# Substitutions in a minibinder against a bacterial TIR domain

The starting design is a 71-residue minibinder that meets its target through an extended N-terminal loop and two helices. The target is a TIR domain-containing protein from the Terrabacteria group, possibly just one domain of it. Every structure and binding outcome here is a computed prediction rather than a measurement.

Target sequence: MARRVFFSFHYQLDASRVQQIKNMGIVEGQRIVNSNEWETVKRQGDAAIQRWIDDAMKYTSCTIVLVGPQTADRKWVQYEIQHSFDKKRPIFGIYIDQLHDLRGRTTVRGKNPFSRWTIGEGANLKRLDTIIPGYDPNTSWQTPYKVILTNLEDWIEDAVRRGGVYHV

Starting binder sequence: MKIKVDEDDRMSLEEQLMLFNLLYEAIKEDKPDYSDEEIFELVRENMIKDYDFTDEEFDELLEEWEKRRKQ

The binder's loop runs alongside target residues Arg116 to Ile119. Helix 1 lies against the target's Leu13, Pro69 and Gln70, while the end of helix 2 meets its Arg74 and Lys75. Each step makes one substitution in the incumbent, the best design so far.

## Step 1: Met1 to Lys

Next to the incumbent, the Lys1 variant is predicted to bind worse. Met1, at the tip of the binder's loop, rests on the target's Ile119 and Val168. A charged amine probably suits these hydrophobic neighbours poorly, but the variant has no reliable pose to confirm this.

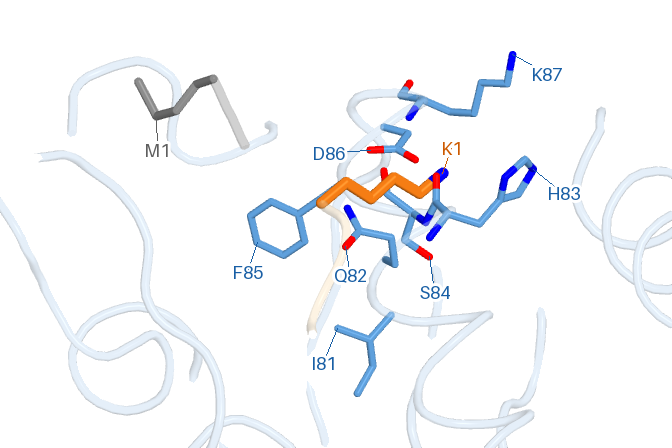
Met1 to Lys, overlaid on the earlier pose, with the old side chain gray, the new one orange and target residues Ile81 to Lys87 blue. Throughout, dashed lines are the polar contacts of just the one model drawn; the text follows the consensus of the predictions, so the two can differ.

## Step 2: Glu15 to Ser

Predicted binding after Glu15 to Ser is weaker. In helix 1, the glutamate forms a salt bridge with the target's Lys111. Serine is neutral and much shorter, and either difference could matter; the variant cannot be placed with confidence.

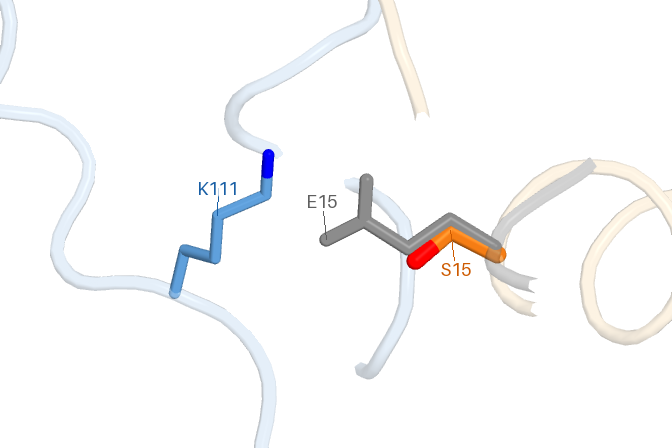
Glu15 to Ser, overlaid on the earlier pose, with target Lys111.

## Step 3: Asp50 to Gln

For Asp50 to Gln, the predicted outcome is a loss of affinity. This helix 2 aspartate lies against the target's Arg74, pairs with its charge and makes a backbone hydrogen bond with target Lys75. Glutamine cannot form the salt bridge, a plausible cause, though its pose is uncertain.

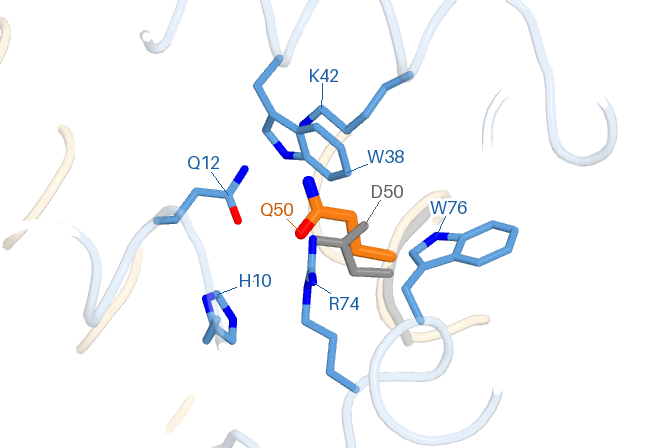
Asp50 to Gln, overlaid on the earlier pose, with target residues including Arg74 and Trp76.

## Step 4: Ile3 to Gly

Compared with the incumbent, the Gly3 variant is expected to bind worse. From the loop, Ile3 nestles among the target's Ile81, Gln82, Phe85, Trp117 and Ile119. Glycine offers this largely hydrophobic patch no side chain and adds flexibility, which may be why no dependable pose emerges.

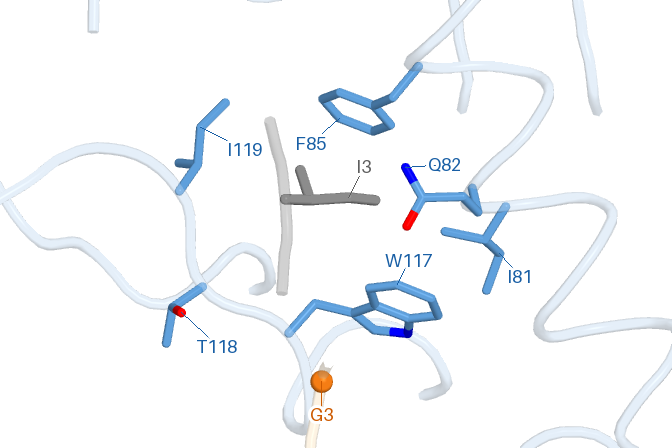
Ile3 to Gly, overlaid on the earlier pose, with target residues including Ile81, Phe85 and Trp117.

## Step 5: Glu15 to Ile

Modelled binding after Glu15 to Ile is weaker. The salt bridge to target Lys111 is again impossible, and the pose is again unresolved. A branched hydrocarbon is presumably ill suited to this charged site.

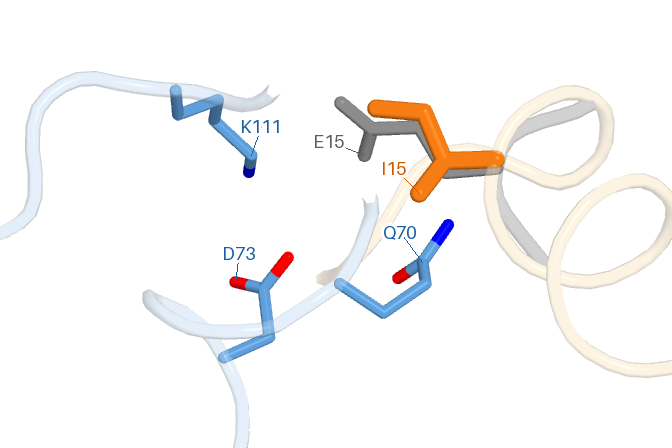
Glu15 to Ile, overlaid on the earlier pose, with target Gln70, Asp73 and Lys111.

## Step 6: Ile3 to Lys

Ile3 to Lys brings little change in predicted affinity. Of isoleucine's target partners, lysine keeps only Trp117, adding a hydrogen bond to Gln78. Binder Lys4 and Val5 lose contacts, but Met1 moves onto the target's Ile81, Gln82 and Trp117, perhaps compensating.

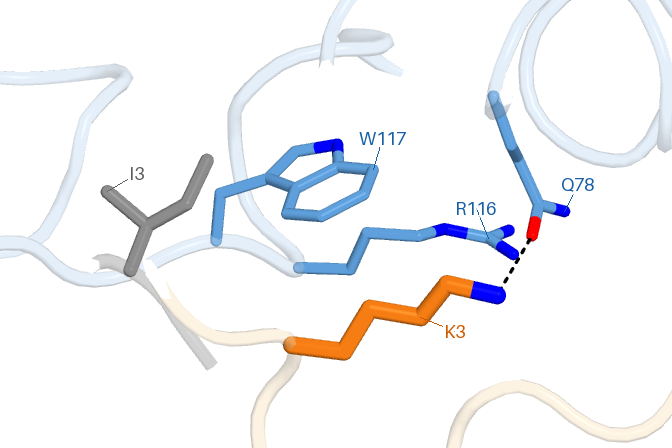
Ile3 to Lys, the old binder overlaid on the new pose, with target Gln78, Arg116 and Trp117.

## Step 7: Asp9 to Glu

Beside the incumbent, the Glu9 variant is predicted to bind about equally well. In the loop, Asp9 forms salt bridges with the target's Lys111 and Arg116 but sits near the like charge of its Asp73. Glutamate loses both the bridges and the repulsion, still leaning on Arg116 and now bonding to it through the backbone. These changes may cancel.

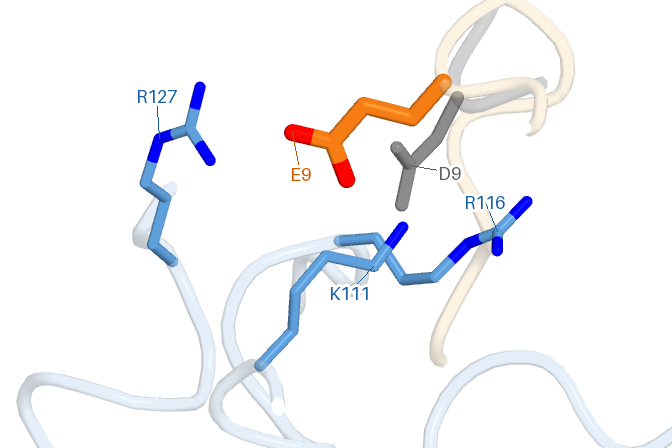
Asp9 to Glu, with target Lys111, Arg116 and Arg127.

## Step 8: Lys49 to Tyr

Predicted binding after Lys49 to Tyr is stronger. In helix 2, the lysine lies against the target's Lys42 and forms a salt bridge with its Asp46. Tyrosine gives up the bridge, stays against Lys42, and extends its backbone hydrogen bonding from target Lys75 to Trp76 as well. A neutral ring may be a better neighbour for Lys42 than another positive charge. Tyr49 is carried forward.

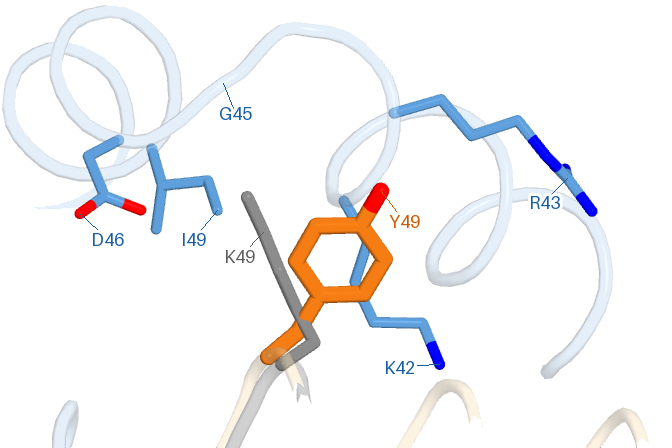
Lys49 to Tyr, with target residues including Lys42, Asp46 and Ile49.

## Step 9: Val5 to Ile

For Val5 to Ile, the predicted outcome is a gain of affinity. In the loop, valine touches the target's Arg116 and Trp117. Isoleucine, one carbon larger, keeps both and reaches target Gln78, while the backbone of binder Asp6 gains a hydrogen bond to Arg116. Fuller packing likely explains the gain, and Ile5 joins Tyr49 in the incumbent.

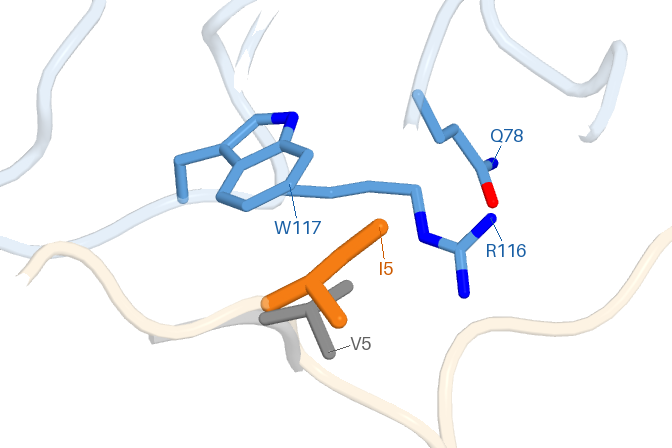
Val5 to Ile, with target Gln78, Arg116 and Trp117.

## Step 10: Ile3 to Glu

Against the incumbent, the Glu3 variant is predicted to bind far worse. Glutamate keeps target Trp117 but leaves the rest of the hydrophobic patch, which now includes Leu128, for a salt bridge with target Arg116. Binder Lys4 loses its backbone bond to target Thr118, and Ile5 loses target Gln78 and Arg116.

Met1 shifts toward the patch, as it does with Lys3, so that shift alone cannot protect binding. Glutamate may cost more because it competes for Arg116 and undoes the improved packing of Ile5.

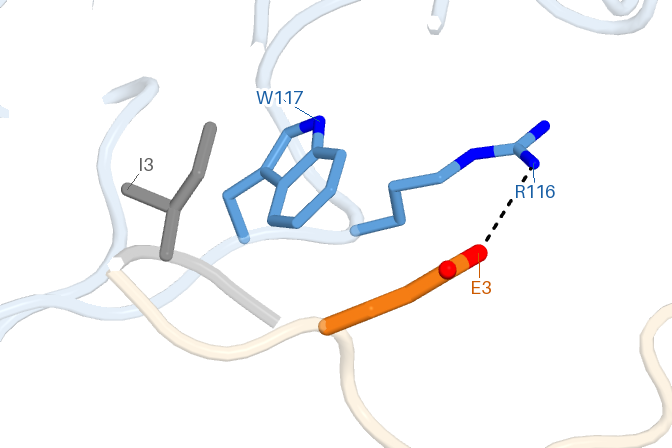
Ile3 to Glu, the old binder overlaid on the new pose, with target Arg116 and Trp117.

## Step 11: Asn46 to Asp

Computed binding after Asn46 to Asp is about the same. This helix 2 asparagine only grazes the target's His10 and Gln12. Aspartate settles against Gln12 and forms a salt bridge with target Lys42, whose benefit may be offset by the cost of shedding water. Asn46 stays.

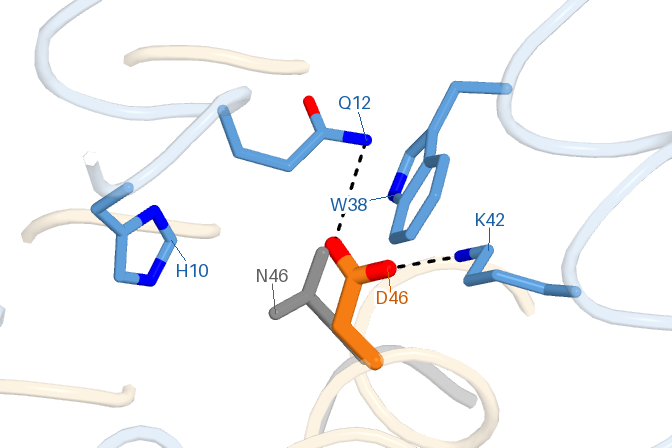
Asn46 to Asp, with target His10, Gln12, Trp38 and Lys42.

## Step 12: Asp6 to Trp

Asp6 to Trp gives a predicted loss of affinity. Both loop residues contact the target's Arg116 and pair with its backbone. Tryptophan also spreads over target Trp117, Thr118 and Arg127 and bonds to the backbone of Ser115. However, binder Ile5 loses target Gln78, and binder Asp9 loses its backbone bond to Arg116. Disturbing these neighbours, or removing an acid near arginines, may outweigh the added surface.

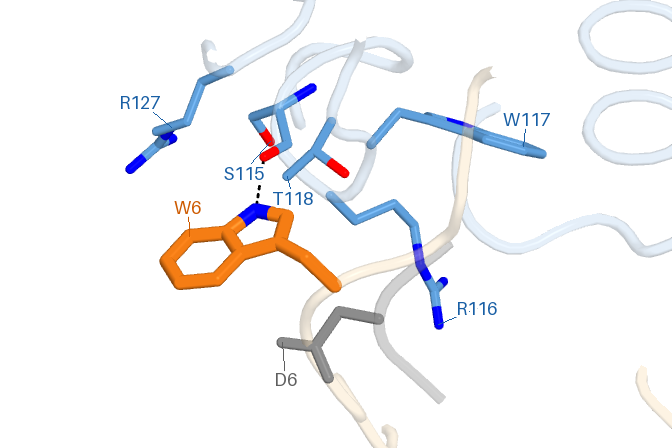
Asp6 to Trp, with target Ser115 to Thr118 and Arg127.

## Step 13: Tyr49 to Trp

Relative to the incumbent, the Trp49 variant is expected to bind about as well. The larger ring keeps the target's Lys42 and reaches its Ile49 and Trp76, but the backbone hydrogen bonds to target Lys75 and Trp76 disappear. This looks like an even trade, and Tyr49 remains.

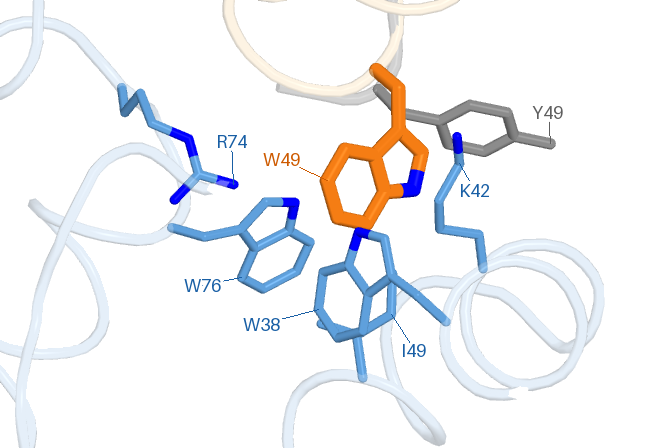
Tyr49 to Trp, with target residues including Lys42, Ile49 and Trp76.

## Step 14: Lys2 to Asp

Predicted binding after Lys2 to Asp is essentially unchanged. Either loop residue merely brushes the target's Thr118, Ile119 and Gly120, probably why reversing the charge matters so little. Contacts also shift around binder Tyr49 and Asp52, with no evident net effect.

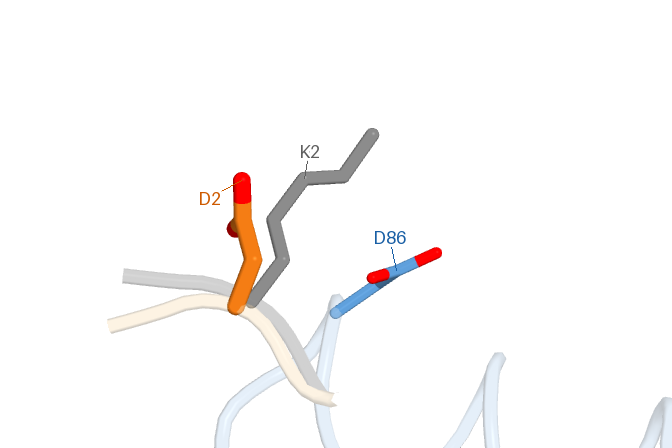
Lys2 to Asp, with target Asp86.

## Step 15: Leu22 to Met

For Leu22 to Met, the prediction is a gain of affinity. From helix 1, leucine sits on the target's Leu13 and Pro69. Methionine keeps both and extends to target Gln70, suggesting that a longer, more flexible hydrophobic chain fits better. Although binder Tyr49 loses its backbone bond to target Lys75, Met22 enters the incumbent.

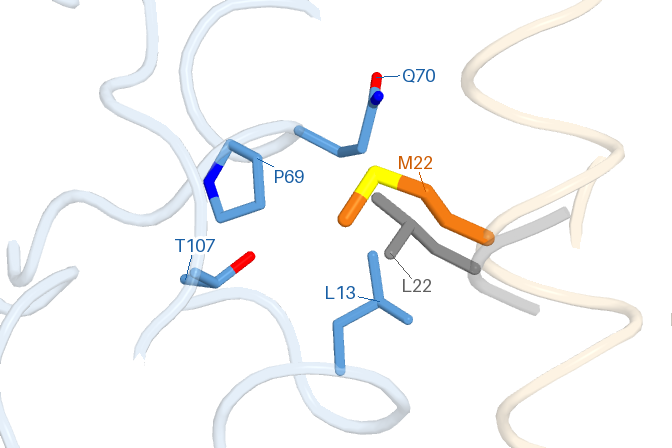
Leu22 to Met, with target Leu13, Pro69, Gln70 and Thr107.

## Step 16: Asp9 to Asn

Next to the incumbent, the Asn9 variant is modelled to bind about equally well. It loses the salt bridge with target Arg116 but retains the packing and backbone hydrogen bond there, while helix 2 contacts shift a little. As with Glu9, the bridge appears dispensable.

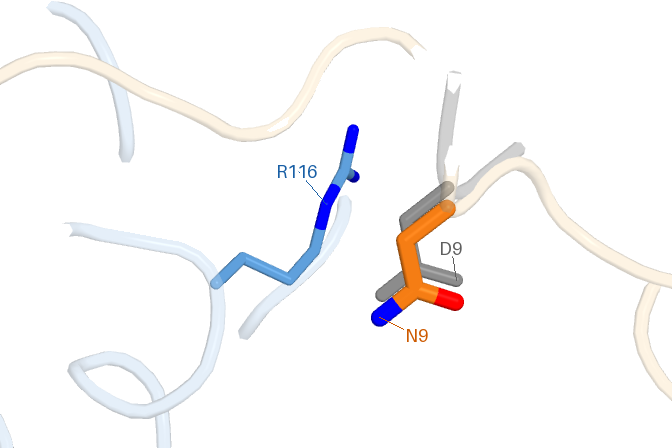
Asp9 to Asn, with target Arg116.

## Step 17: Ile27 to Leu

Expected binding after Ile27 to Leu is about the same. In helix 1, isoleucine scarcely reaches the target's Gln12, whereas leucine rests against it. Binder Met1 and Tyr51 lose packing with target Gly120 and His10 respectively, perhaps offsetting the closer fit.

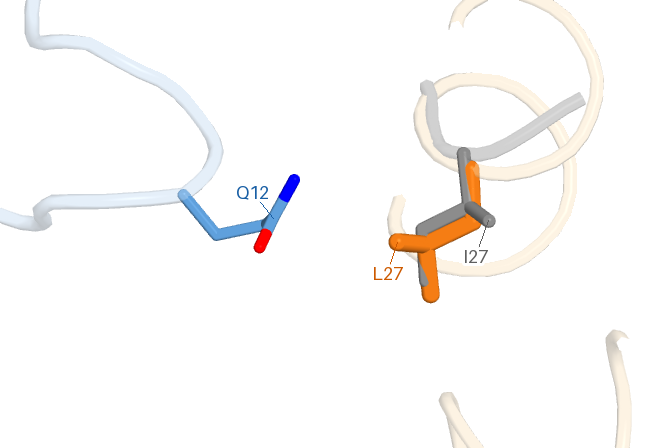
Ile27 to Leu, with target Gln12.

## Step 18: Glu15 to Gln

Glu15 to Gln yields no clear change in predicted affinity. Glutamine only skims target Lys111, giving up the salt bridge but also the repulsion from target Asp73. Lost charge alone therefore seems not to explain Ser15 and Ile15. A long polar side chain may be what matters, though those variants come from an earlier incumbent.

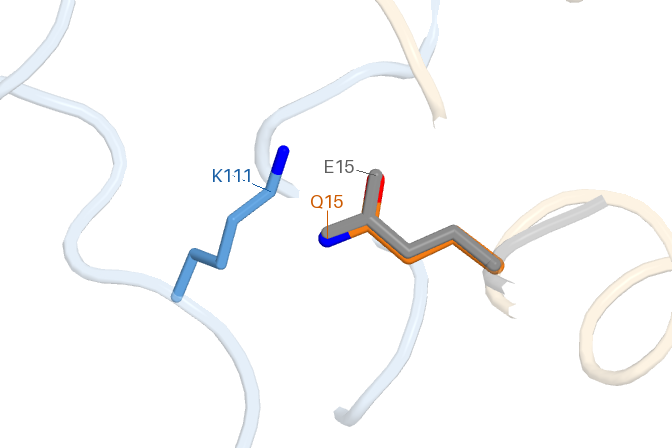
Glu15 to Gln, with target Lys111.

## Step 19: Leu19 to Pro

Compared with the incumbent, the Pro19 variant is predicted to bind far worse. Both residues touch the target's Gln70, and the small changes elsewhere, including binder Tyr51 losing packing with target His10, hardly explain the drop. Proline lacks the amide hydrogen needed within a helix, so it probably destabilises helix 1.

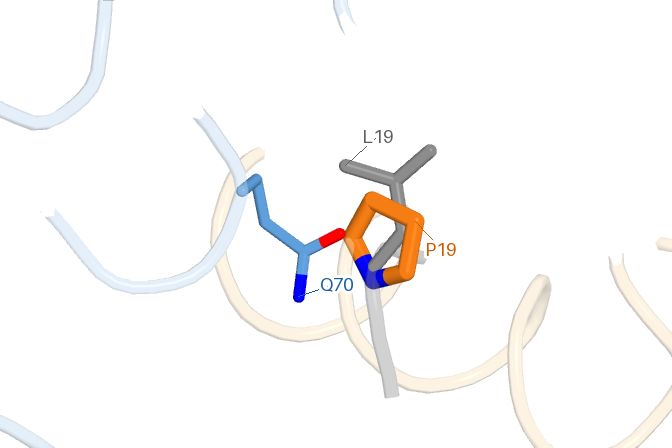
Leu19 to Pro, with target Gln70.

## The resulting design

The best design combines Lys49 to Tyr, Val5 to Ile and Leu22 to Met. It is predicted to bind far better than the start, and its interface is modelled with confidence.

Final binder sequence: MKIKIDEDDRMSLEEQLMLFNMLYEAIKEDKPDYSDEEIFELVRENMIYDYDFTDEEFDELLEEWEKRRKQ

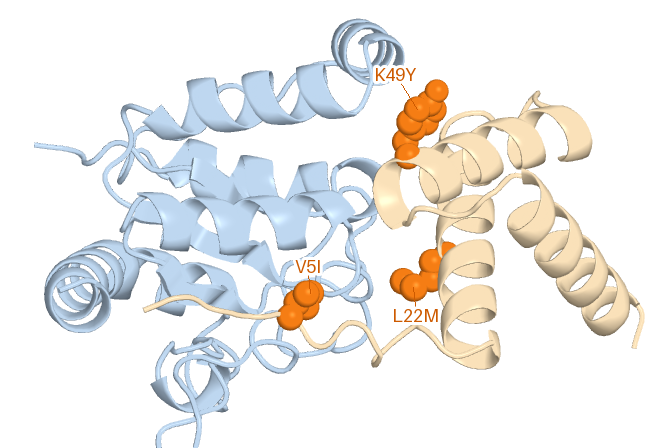
The whole final complex, target pale blue and binder pale orange, with side chains that differ from the start as orange spheres.

## What this target wants from a binder

In the binder's loop, the predictions favor hydrophobic side chains around the target's Trp117 and Ile119: Met1, Ile3 and Ile5, held by backbone pairing at positions 4 and 6. Lysine is tolerated at position 3, with rearrangement, but brings no gain.

In helix 1, they favor Met22 against the target's Leu13, Pro69 and Gln70, and a long polar residue at 15. In helix 2, they favor an aromatic ring at 49 beside target Lys42, and Asp50 paired with target Arg74. Binder Tyr51 and Asp52 also contact this region but are untested. Positions 2, 9, 27 and 46 accept the substitutions tried, and a new salt bridge is no guarantee of better predicted binding.

The predictions argue against lysine at 1, glycine or glutamate at 3, tryptophan at 6, serine or isoleucine at 15, glutamine at 50, and proline at 19 within helix 1.